Client: The target is an EfeO-type cupredoxin-like domain-containing protein from Mycolicibacterium psychrotolerans.

Target sequence: MNKSGSFWAAVCLVATAATACGWASTSGTAGADAATVTIASMHYGPPVTVPPGARIAVTNNDSVEHSVTSDAANAFTVDVDGNQQGAFTAPSAPGEYTFHCKYHPAMHGTLIVK

Starting antibody Fv, each chain numbered sequentially: VH: DVQLKQSGPGLVQPSQSLSITCTVSGFSLTDSKFHWVRQSPGKGLEWLGVIKDKGNTKYNAAFISRLTISKDNSKSQVFFKMNSLQANDTGIYYCGRRSDTTAMDYWGQGTSVTVSS VL: DIQMTQTTSSLSASLGDRVTISCRASQDIFNLLNWYQQKPDGTVKLLIYYADKLASGVPSRFSGSGSGTDYSLTISNLEQEDIATYFCQQSFSSSYTFGGGTKLEIK

The predicted pose of the binder on its target:
């Protein structure tokens, strides 16, 4: 994933120091994100389903800043600069959580926690 | 309730630095982003930069080499420093709060800056 | 950068008139267009955000409209205190840009 060739990674993206992110290497998914919200062309993509408390990656492929901000007060929010990545933690209660972008209010997405 | 009060010198010599402090009351700096904008006779309103809630900044490319924006959350202050001022930097400098609507919903009173030769 | 153009730099109108100020963006800004009023003493106030939403405390004689690249501010029933310069501004990008302003005078 990192390329490869002759080295690794880390990955990992930033989420994962100790992890450095080896997805497959620890518990399979430990330290790895349970899903990714990919932002492109002012859209969040289709609904994402994760277990309670899961870590969710956000990849912003647009050049402008976006956020993933729950419509329900204070359930989650993360800002992600253009062409950068971020992450947030899913709520612990199962349910359907709609979210929007603070900076582009017409953008809407759905997170399913079960 | 919410106020942004600006302080700083009004007269600056060429090649000197300009420092303006924007003191915020009525809300926390950690939940908001702060923009700096100037108005000059030649260019109207011109965006200079922003400091975000986590402290990271973004600058207008024309100013990036001589502009620094910073803040002190415990003092509720946002700081603006621009180096190497010239006569065409004369104008009124504003700080403004960025709301979740992305608009600047509160503006400081402005700091009139004259760069004399 | 996204260019914002207000082609009318000054405008004279009579008390009670309806005036419309235009603003054009160089690209689609997804209705992230704000209007500001700058009084002669230099104070600046938000009037309209998201193209057509009235800011708190702003009289209802102010309204905004438009989409895509073309936006307008309308002032109905012009009053003396409306003497000001009006600026549009895009907030689609956090690198804000402003129109050149339209100065409104009462004749």
């Amino acid at each position: 994933m990192n390329k490869s060739g002759s080295f690794w990674a880390a990955v990992c993206l930033v989420a994962t120091a100790a992890t450095a992110c080896g997805w497959a290497s620890t518990s399979g998914t430990a330290g790895a994100d349970a899903a990714t919200v990919t932002i492109a062309s002012m859209h969040y993509g289709p609904p994402v389903t994760v277990p309670p408390g899961a870590r969710i990656a956000v990849t912003n492929n647009d050049s402008v800043e976006h956020s993933v901000t729950s419509d329900a007060a204070n359930a989650f929010t993360v800002d992600v600069d253009g062409n950068q990545q971020g992450a947030f933690t899913a709520p612990s209660a199962p349910g359907e959580y709609t979210f929007h972008c603070k900076y582009h209010p017409a953008m809407h997405g759905t997170l399913i926690v079960k | 309730d919410v106020q942004l009060k600006q302080s700083g010198p009004g007269l600056v010599q060429p090649s000197q630095s300009l420092s303006i402090t924007c003191t915020v009351s009525g809300f926390s700096l950690t939940d908001s982003k702060f923009h700096w904008v100037r108005q000059s006779p030649g260019k109207g309103l011109e965006w200079l930069g922003v400091i975000k809630d986590k402290g990271n900044t973004k600058y207008n490319a024309a100013f990036i080499s001589r502009l620094t924006i910073s803040k002190d959350n415990s003092k509720s202050q946002v700081f603006f420093k621009m180096n190497s001022l010239q006569a065409n930097d004369t104008g009124i400098y504003y700080c403004g709060r960025r709301s979740d609507t992305t608009a600047m919903d509160y503006w400081g009173q402005g700091t009139s800056v004259t760069v004399s030769s | 950068d996204i260019q914002m153009t207000q082609t009318t730099s000054s405008l004279s109108a009579s008390l009670g008139d309806r005036v419309t100020i235009s603003c054009r963006a160089s690209q689609d800004i997804f209705n992230l267009l704000n209007w500001y009023q700058q009084k002669p003493d230099g104070t600046v106030k938000l009037l309209i955000y998201y193209a057509d939403k009235l800011a708190s405390g702003v009289p209802s004689r102010f309204s905004g409209s438009g989409s895509g690249t073309d936006y307008s501010l309308t002032i109905s029933n012009l009053e003396q205190e409306d003497i000001a310069t009006y600026f549009c501004q895009q907030s689609f990008s956090s690198s804000y840009t402003f129109g050149g302003g339209t100065k409104l005078e009462i004749k």

Consultant: All structures and binding changes here come from computation, not laboratory measurement.

Client: Take arginine in place of heavy-chain Lys33, which pairs with the target's Asp79, hydrogen-bonds to Tyr103 and sits near Lys102. Does that make the antibody less effective at binding?

Consultant: No, it is predicted to be more effective, and becomes the incumbent. Arginine keeps the Asp79 and Tyr103 contacts and adds a salt bridge to the target's Glu65, which heavy-chain Arg98 gives up. Its broad charged tip may span the two acids more comfortably.

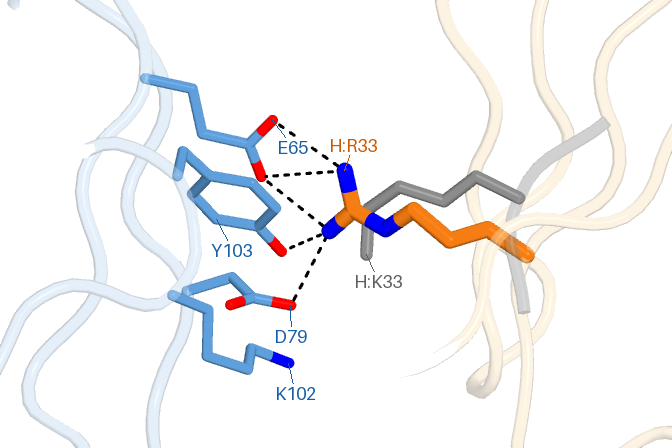
Arginine in place of heavy-chain Lys33 near target Glu65, Asp79, Lys102 and Tyr103, with the old side chain gray, the new orange and target residues blue. Here and below, any dashes link polar atoms that lie close in one sampled model; a bond that most other predictions lack is treated as absent in the text.

Client: Try lysine in place of heavy-chain Arg33, methionine in place of light-chain Tyr50 and isoleucine in place of light-chain Ser93. The latter two touch the target's Pro105 and, faintly, Val64. Does this weaken the interaction?

Consultant: Yes, the predicted interaction weakens greatly. No reliable pose emerges, so contacts cannot explain it.

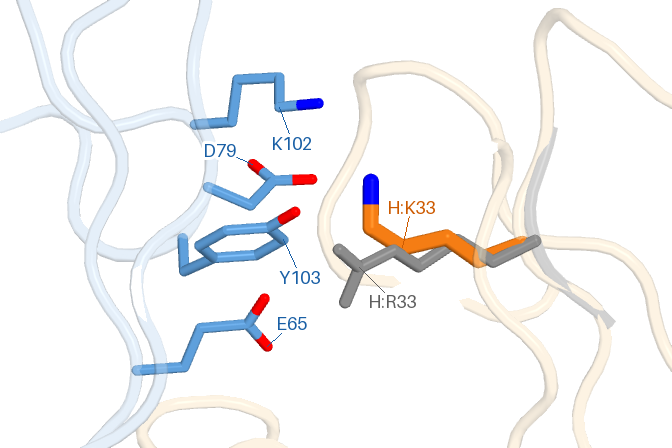
Lysine in place of heavy-chain Arg33, overlaid on the earlier pose beside target Glu65, Asp79, Lys102 and Tyr103.

Client: Rate tyrosine in place of heavy-chain Thr102, which rests against the target's Pro105.

Consultant: Neutral, most likely, by the prediction, so the incumbent stays. The ring meets the same proline and finds no new partner.

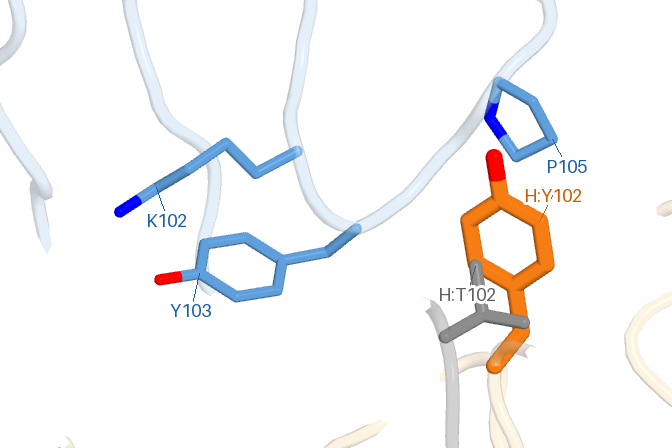
Tyrosine in place of heavy-chain Thr102, with target Lys102, Tyr103 and Pro105.

Client: Consider glutamate in place of heavy-chain Arg98, leucine in place of light-chain Phe30 and alanine in place of light-chain Leu32. Arg98 touches the target's Tyr103 and Lys102 backbone, Leu32 meets His104, and Phe30 has no steady partner. Is binding less effective?

Consultant: No, it is predicted to be far more effective, and this becomes the incumbent. Glu98 forms a salt bridge with the target's Lys102 and a hydrogen bond to Tyr103, while Leu30 and Ala32 graze Met42 and Tyr103. Heavy-chain Thr102 moves against the target's Lys102 and Tyr103, and light-chain Tyr50 bonds to the Lys102 backbone. Offering that lysine an opposite charge plausibly helps, though the three swaps cannot be separated.

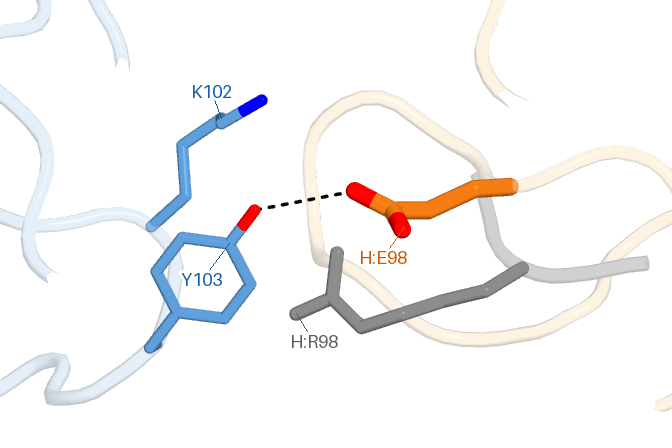
Glutamate in place of heavy-chain Arg98, with target Lys102 and Tyr103.

Client: Take asparagine in place of heavy-chain Ser32 and light-chain Asp52, neither in steady contact. Add proline in place of heavy-chain Thr102, beside the target's Lys102 and Tyr103, and valine in place of light-chain Ala32, which grazes Tyr103. Does the interaction weaken?

Consultant: Yes, sharply, in the prediction. Proline keeps threonine's partners, valine presses on Tyr103, and the asparagines stay out of contact. But heavy-chain Glu98 loses both its bonds, and light-chain Ser94 loses its hydrogen bond to the target's Glu65. Added packing apparently cannot replace those polar links.

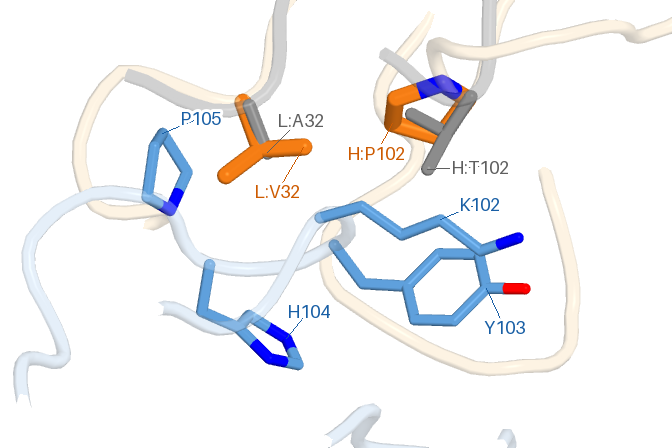
Proline in place of heavy-chain Thr102 and valine in place of light-chain Ala32, with target Lys102, Tyr103, His104 and Pro105.

Client: Rate tryptophan alone in place of heavy-chain Thr102, against the target's Lys102 and Tyr103.

Consultant: Very harmful to predicted binding, most likely. Tryptophan adds contact with Pro105 and bonds to the Lys102 backbone, but heavy-chain Glu98 loses its salt bridge and light-chain Tyr50 its hydrogen bond. The large ring probably disturbs these links to Lys102, which had not yet formed when tyrosine was tolerated here.

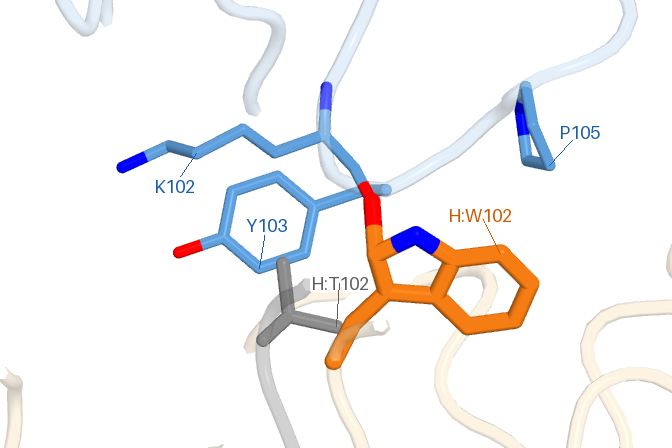
Tryptophan in place of heavy-chain Thr102, with target Lys102, Tyr103 and Pro105.

Client: Heavy-chain Arg33 bridges the target's Glu65 and Asp79 and bonds to Tyr103, near Lys102. Does tyrosine in its place make binding less effective?

Consultant: No, it is predicted to be about equally effective, and the incumbent stands. Tyrosine lies against Asp79 and hydrogen-bonds to it. Heavy-chain Lys52 trades the target's Asp81 for Asp79, and heavy-chain Lys58 picks up Glu65. These lysines seem to compensate for the missing charge.

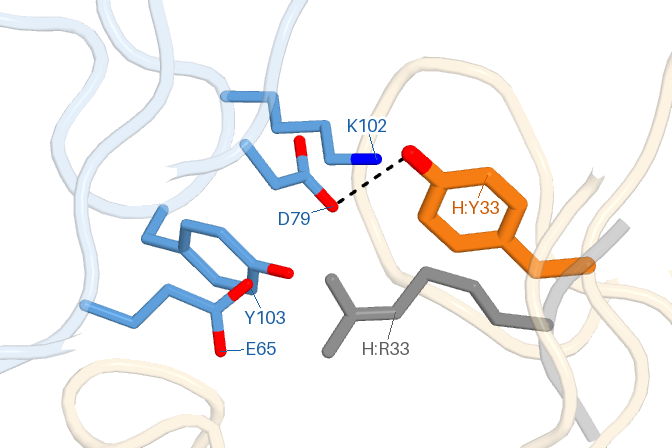
Tyrosine in place of heavy-chain Arg33, with target Glu65, Asp79, Lys102 and Tyr103.

Client: Light-chain Tyr50 bonds to the target's Lys102 backbone and leans on Pro105. Does asparagine in its place weaken the interaction?

Consultant: Yes, the computed interaction weakens. Asparagine still touches Pro105 but loses the hydrogen bond, probably because it is too short.

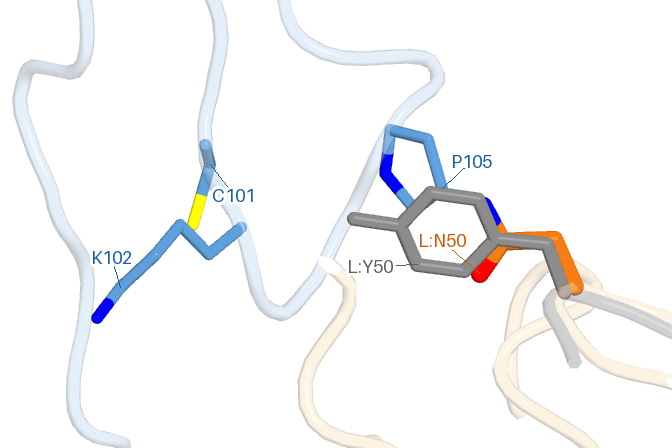
Asparagine in place of light-chain Tyr50, with target Cys101, Lys102 and Pro105.

Client: Rate glutamine in place of heavy-chain Thr102 with three light-chain swaps: valine in place of Ala32, tryptophan in place of Ser91 and tyrosine in place of Phe92. Thr102 meets the target's Lys102 and Tyr103, Ala32 and Ser91 graze Tyr103, and Phe92 contacts Met42 and His104.

Consultant: Strongly harmful, most likely, according to the prediction. The pose shifts: Gln102 bonds to the target's His104 and Glu65 backbone, Tyr92 moves to Ser63 and Val64, Val32 meets Met42, and Trp91 brushes Val64. Heavy-chain Glu98 loses both bonds. The combined bulk may push the antibody out of register.

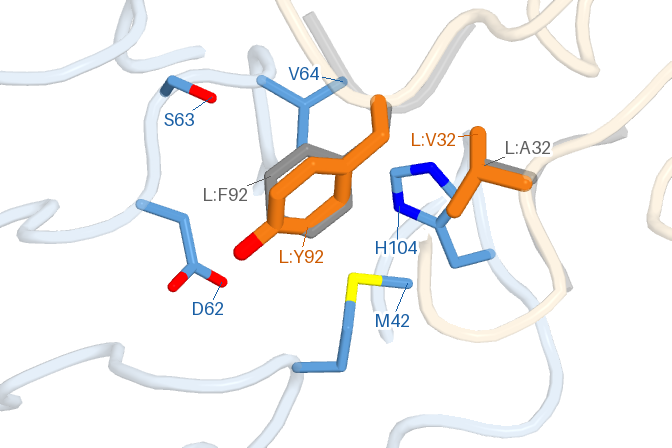
Tyrosine in place of light-chain Phe92 and valine in place of light-chain Ala32, with the old binder overlaid on the new pose beside target Met42, Asp62, Ser63, Val64 and His104.

Client: Try asparagine in place of heavy-chain Arg33, glutamate in place of light-chain Tyr50 and methionine in place of light-chain Ser91. That touches the links to the target's Glu65 and Asp79, to Lys102 and Pro105, and to Tyr103. Is binding less effective?

Consultant: Yes, it is predicted to be less effective, with a shifted pose. Asn33 bonds only to Asp79, Met91 skims Tyr103, and Glu50 touches Pro105 without the Lys102 backbone bond. That loss may contribute, as with asparagine at light-chain 50.

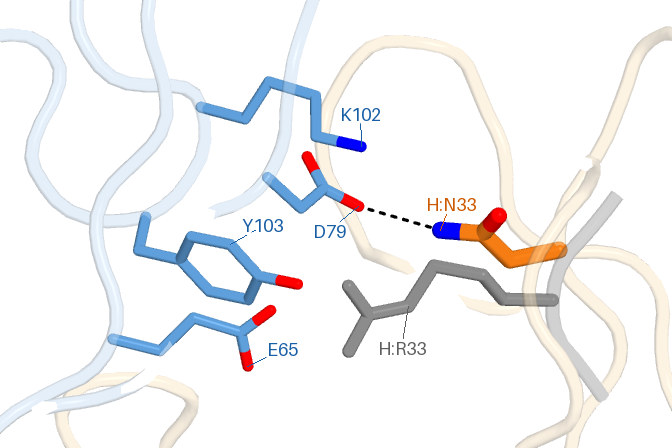
Asparagine in place of heavy-chain Arg33, with target Glu65, Asp79, Lys102 and Tyr103.

Client: On the heavy chain, put lysine in place of Arg33, proline in place of Glu98 and serine in place of Thr102, all around the target's Tyr103. Add isoleucine in place of light-chain Ser94, which bonds to Glu65. Does the interaction weaken?

Consultant: Yes, greatly, as modelled. Lys33 keeps both of arginine's salt bridges, but Pro98 has no steady partner, Ser102 touches only Tyr103, and Ile94 merely brushes Glu65. Neither proline's nor isoleucine's side chain can form the lost polar bonds, a likely cause.

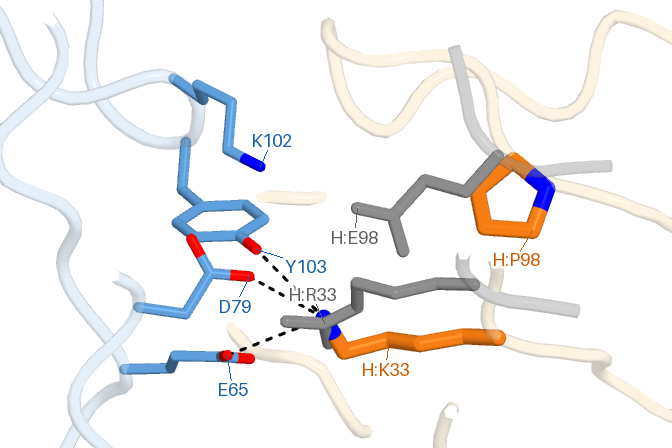
Lysine in place of heavy-chain Arg33 and proline in place of heavy-chain Glu98, with target Glu65, Asp79, Lys102 and Tyr103.

Client: Rate lysine in place of both heavy-chain Arg33 and light-chain Ala32, glutamate in place of heavy-chain Asp100, and tryptophan in place of light-chain Tyr50. Arg33 holds the target's Glu65 and Asp79, Tyr50 holds Lys102, and Ala32 and Asp100 graze Tyr103 and Lys102 respectively.

Consultant: Very harmful to predicted binding, most likely. The complex has no dependable pose, so the cause stays open.

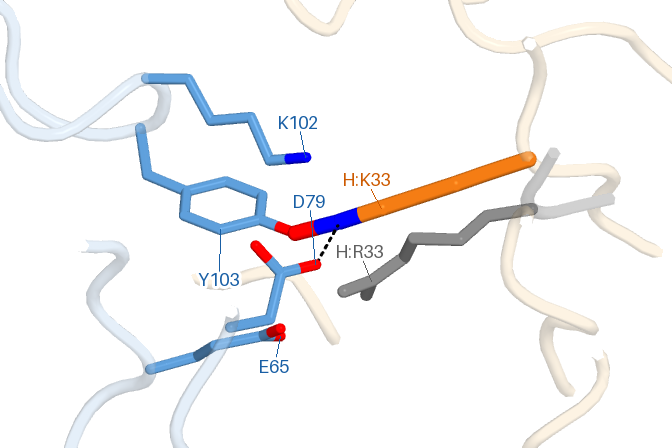
Lysine in place of heavy-chain Arg33, with target Glu65, Asp79, Lys102 and Tyr103.

Client: Take serine in place of heavy-chain Thr102 and, on the light chain, phenylalanine in place of Tyr50, lysine in place of Ser91 and leucine in place of Phe92. The originals line the target's Lys102 to Pro105 stretch, with Phe92 also reaching Met42. Is binding less effective?

Consultant: Yes, far less effective in the prediction. Ser102 bonds to the Lys102 backbone, which Phe50, lacking a hydroxyl, no longer does. Leu92 keeps His104 but loses Met42, and Lys91 only skims Tyr103. Heavy-chain Glu98 and light-chain Ser94 lose their polar bonds too, which probably adds to the cost.

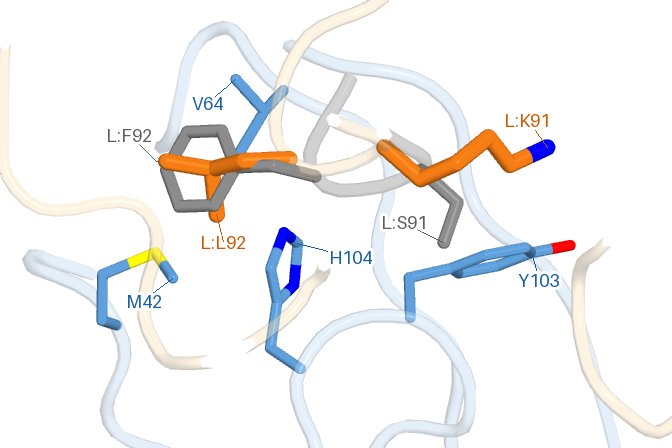
Leucine in place of light-chain Phe92 and lysine in place of light-chain Ser91, with target Met42, Val64, Tyr103 and His104.

Client: On the heavy chain, try tyrosine in place of Arg33, proline in place of Asp53 and glutamine in place of Asp100, plus asparagine in place of light-chain Asp52. Arg33 bridges the target's Glu65 and Asp79, Asp53 lies near Asp79, Asp100 grazes Lys102, and Asp52 has no steady partner. Does the interaction weaken?

Consultant: No, the predicted interaction tightens, making this the incumbent. Tyr33 bonds to Asp79, with heavy-chain Lys52 and Lys58 rearranging as before. Gln100 still grazes Lys102, while Pro53 and Asn52 make no steady contact. Tyrosine alone was neutral, so the other swaps appear to matter. Shedding negative charge near an acidic patch could help, though tyrosine alone also eased the clash of charges between heavy-chain Asp53 and target Asp79.

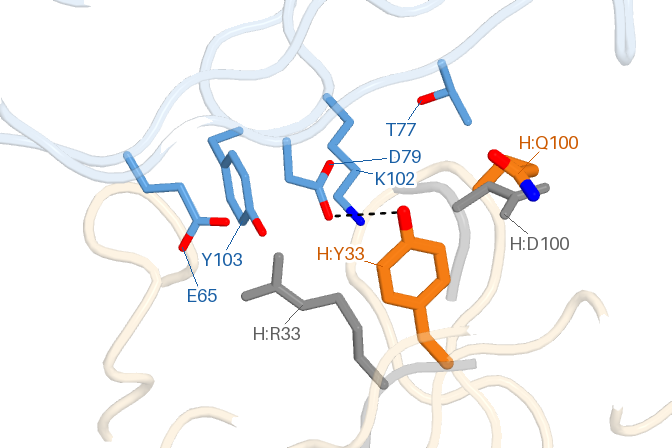
Tyrosine in place of heavy-chain Arg33 and glutamine in place of heavy-chain Asp100, with target Glu65, Thr77, Asp79, Lys102 and Tyr103.

Client: Rate tryptophan in place of heavy-chain Lys58, which bridges the target's Glu65 and Asp81, with light-chain valine in place of Leu30, threonine in place of Tyr50 and arginine in place of Tyr96. Tyr50 holds the target's Lys102 and Pro105, while Leu30 and Tyr96 brush Met42 and Tyr103.

Consultant: Severely harmful to predicted binding, most likely, so the incumbent stays. Tryptophan cannot make lysine's salt bridges, but without a trustworthy pose that explanation is a guess.

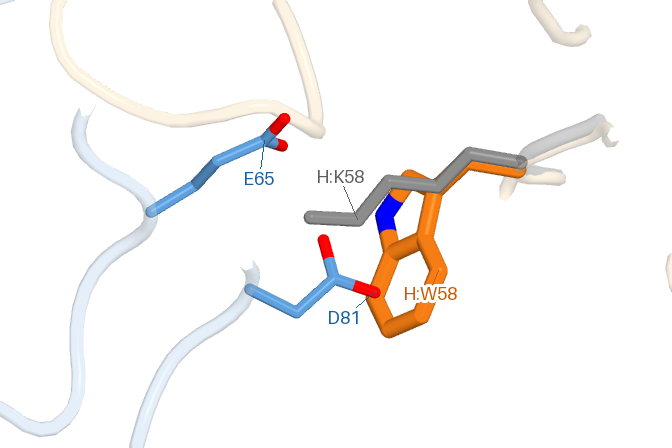
Tryptophan in place of heavy-chain Lys58, overlaid on the earlier pose beside target Glu65 and Asp81.

Client: Which design is best overall?

Consultant: The one with heavy-chain Tyr33, Pro53, Glu98 and Gln100 and light-chain Leu30, Ala32 and Asn52. It is predicted to bind far better than the start, with a confidently modelled interface.

Its sequence is: VH: DVQLKQSGPGLVQPSQSLSITCTVSGFSLTDSYFHWVRQSPGKGLEWLGVIKPKGNTKYNAAFISRLTISKDNSKSQVFFKMNSLQANDTGIYYCGRESQTTAMDYWGQGTSVTVSS VL: DIQMTQTTSSLSASLGDRVTISCRASQDILNALNWYQQKPDGTVKLLIYYANKLASGVPSRFSGSGSGTDYSLTISNLEQEDIATYFCQQSFSSSYTFGGGTKLEIK

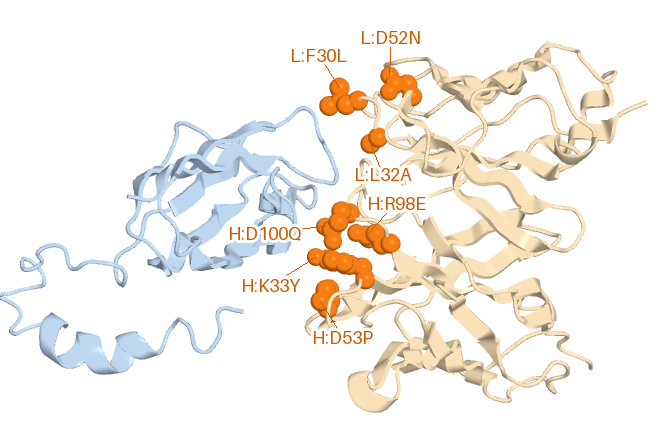
The final complex, target pale blue and binder pale orange, with side chains that differ from the start as orange spheres.

Client: What does this target want from a binder?

Consultant: The predictions favor matching charges on two patches. The target's Glu65, Asp79 and Asp81 suit lysines at heavy-chain 52 and 58, with tyrosine or arginine at heavy-chain 33 and a hydrogen-bonding serine at light-chain 94. The target's Lys102 suits glutamate at heavy-chain 98, a compact threonine at heavy-chain 102, and tyrosine at light-chain 50 reaching its backbone. Phenylalanine at light-chain 92 covers the target's Met42 and His104.

They argue against tryptophan at heavy-chain 102, shortening light-chain Tyr50 and, less certainly, enlarging light-chain 32 or 91. Above all, avoid gaining contacts at the expense of the salt bridge to the target's Lys102, since every design that loses it is predicted to bind far worse.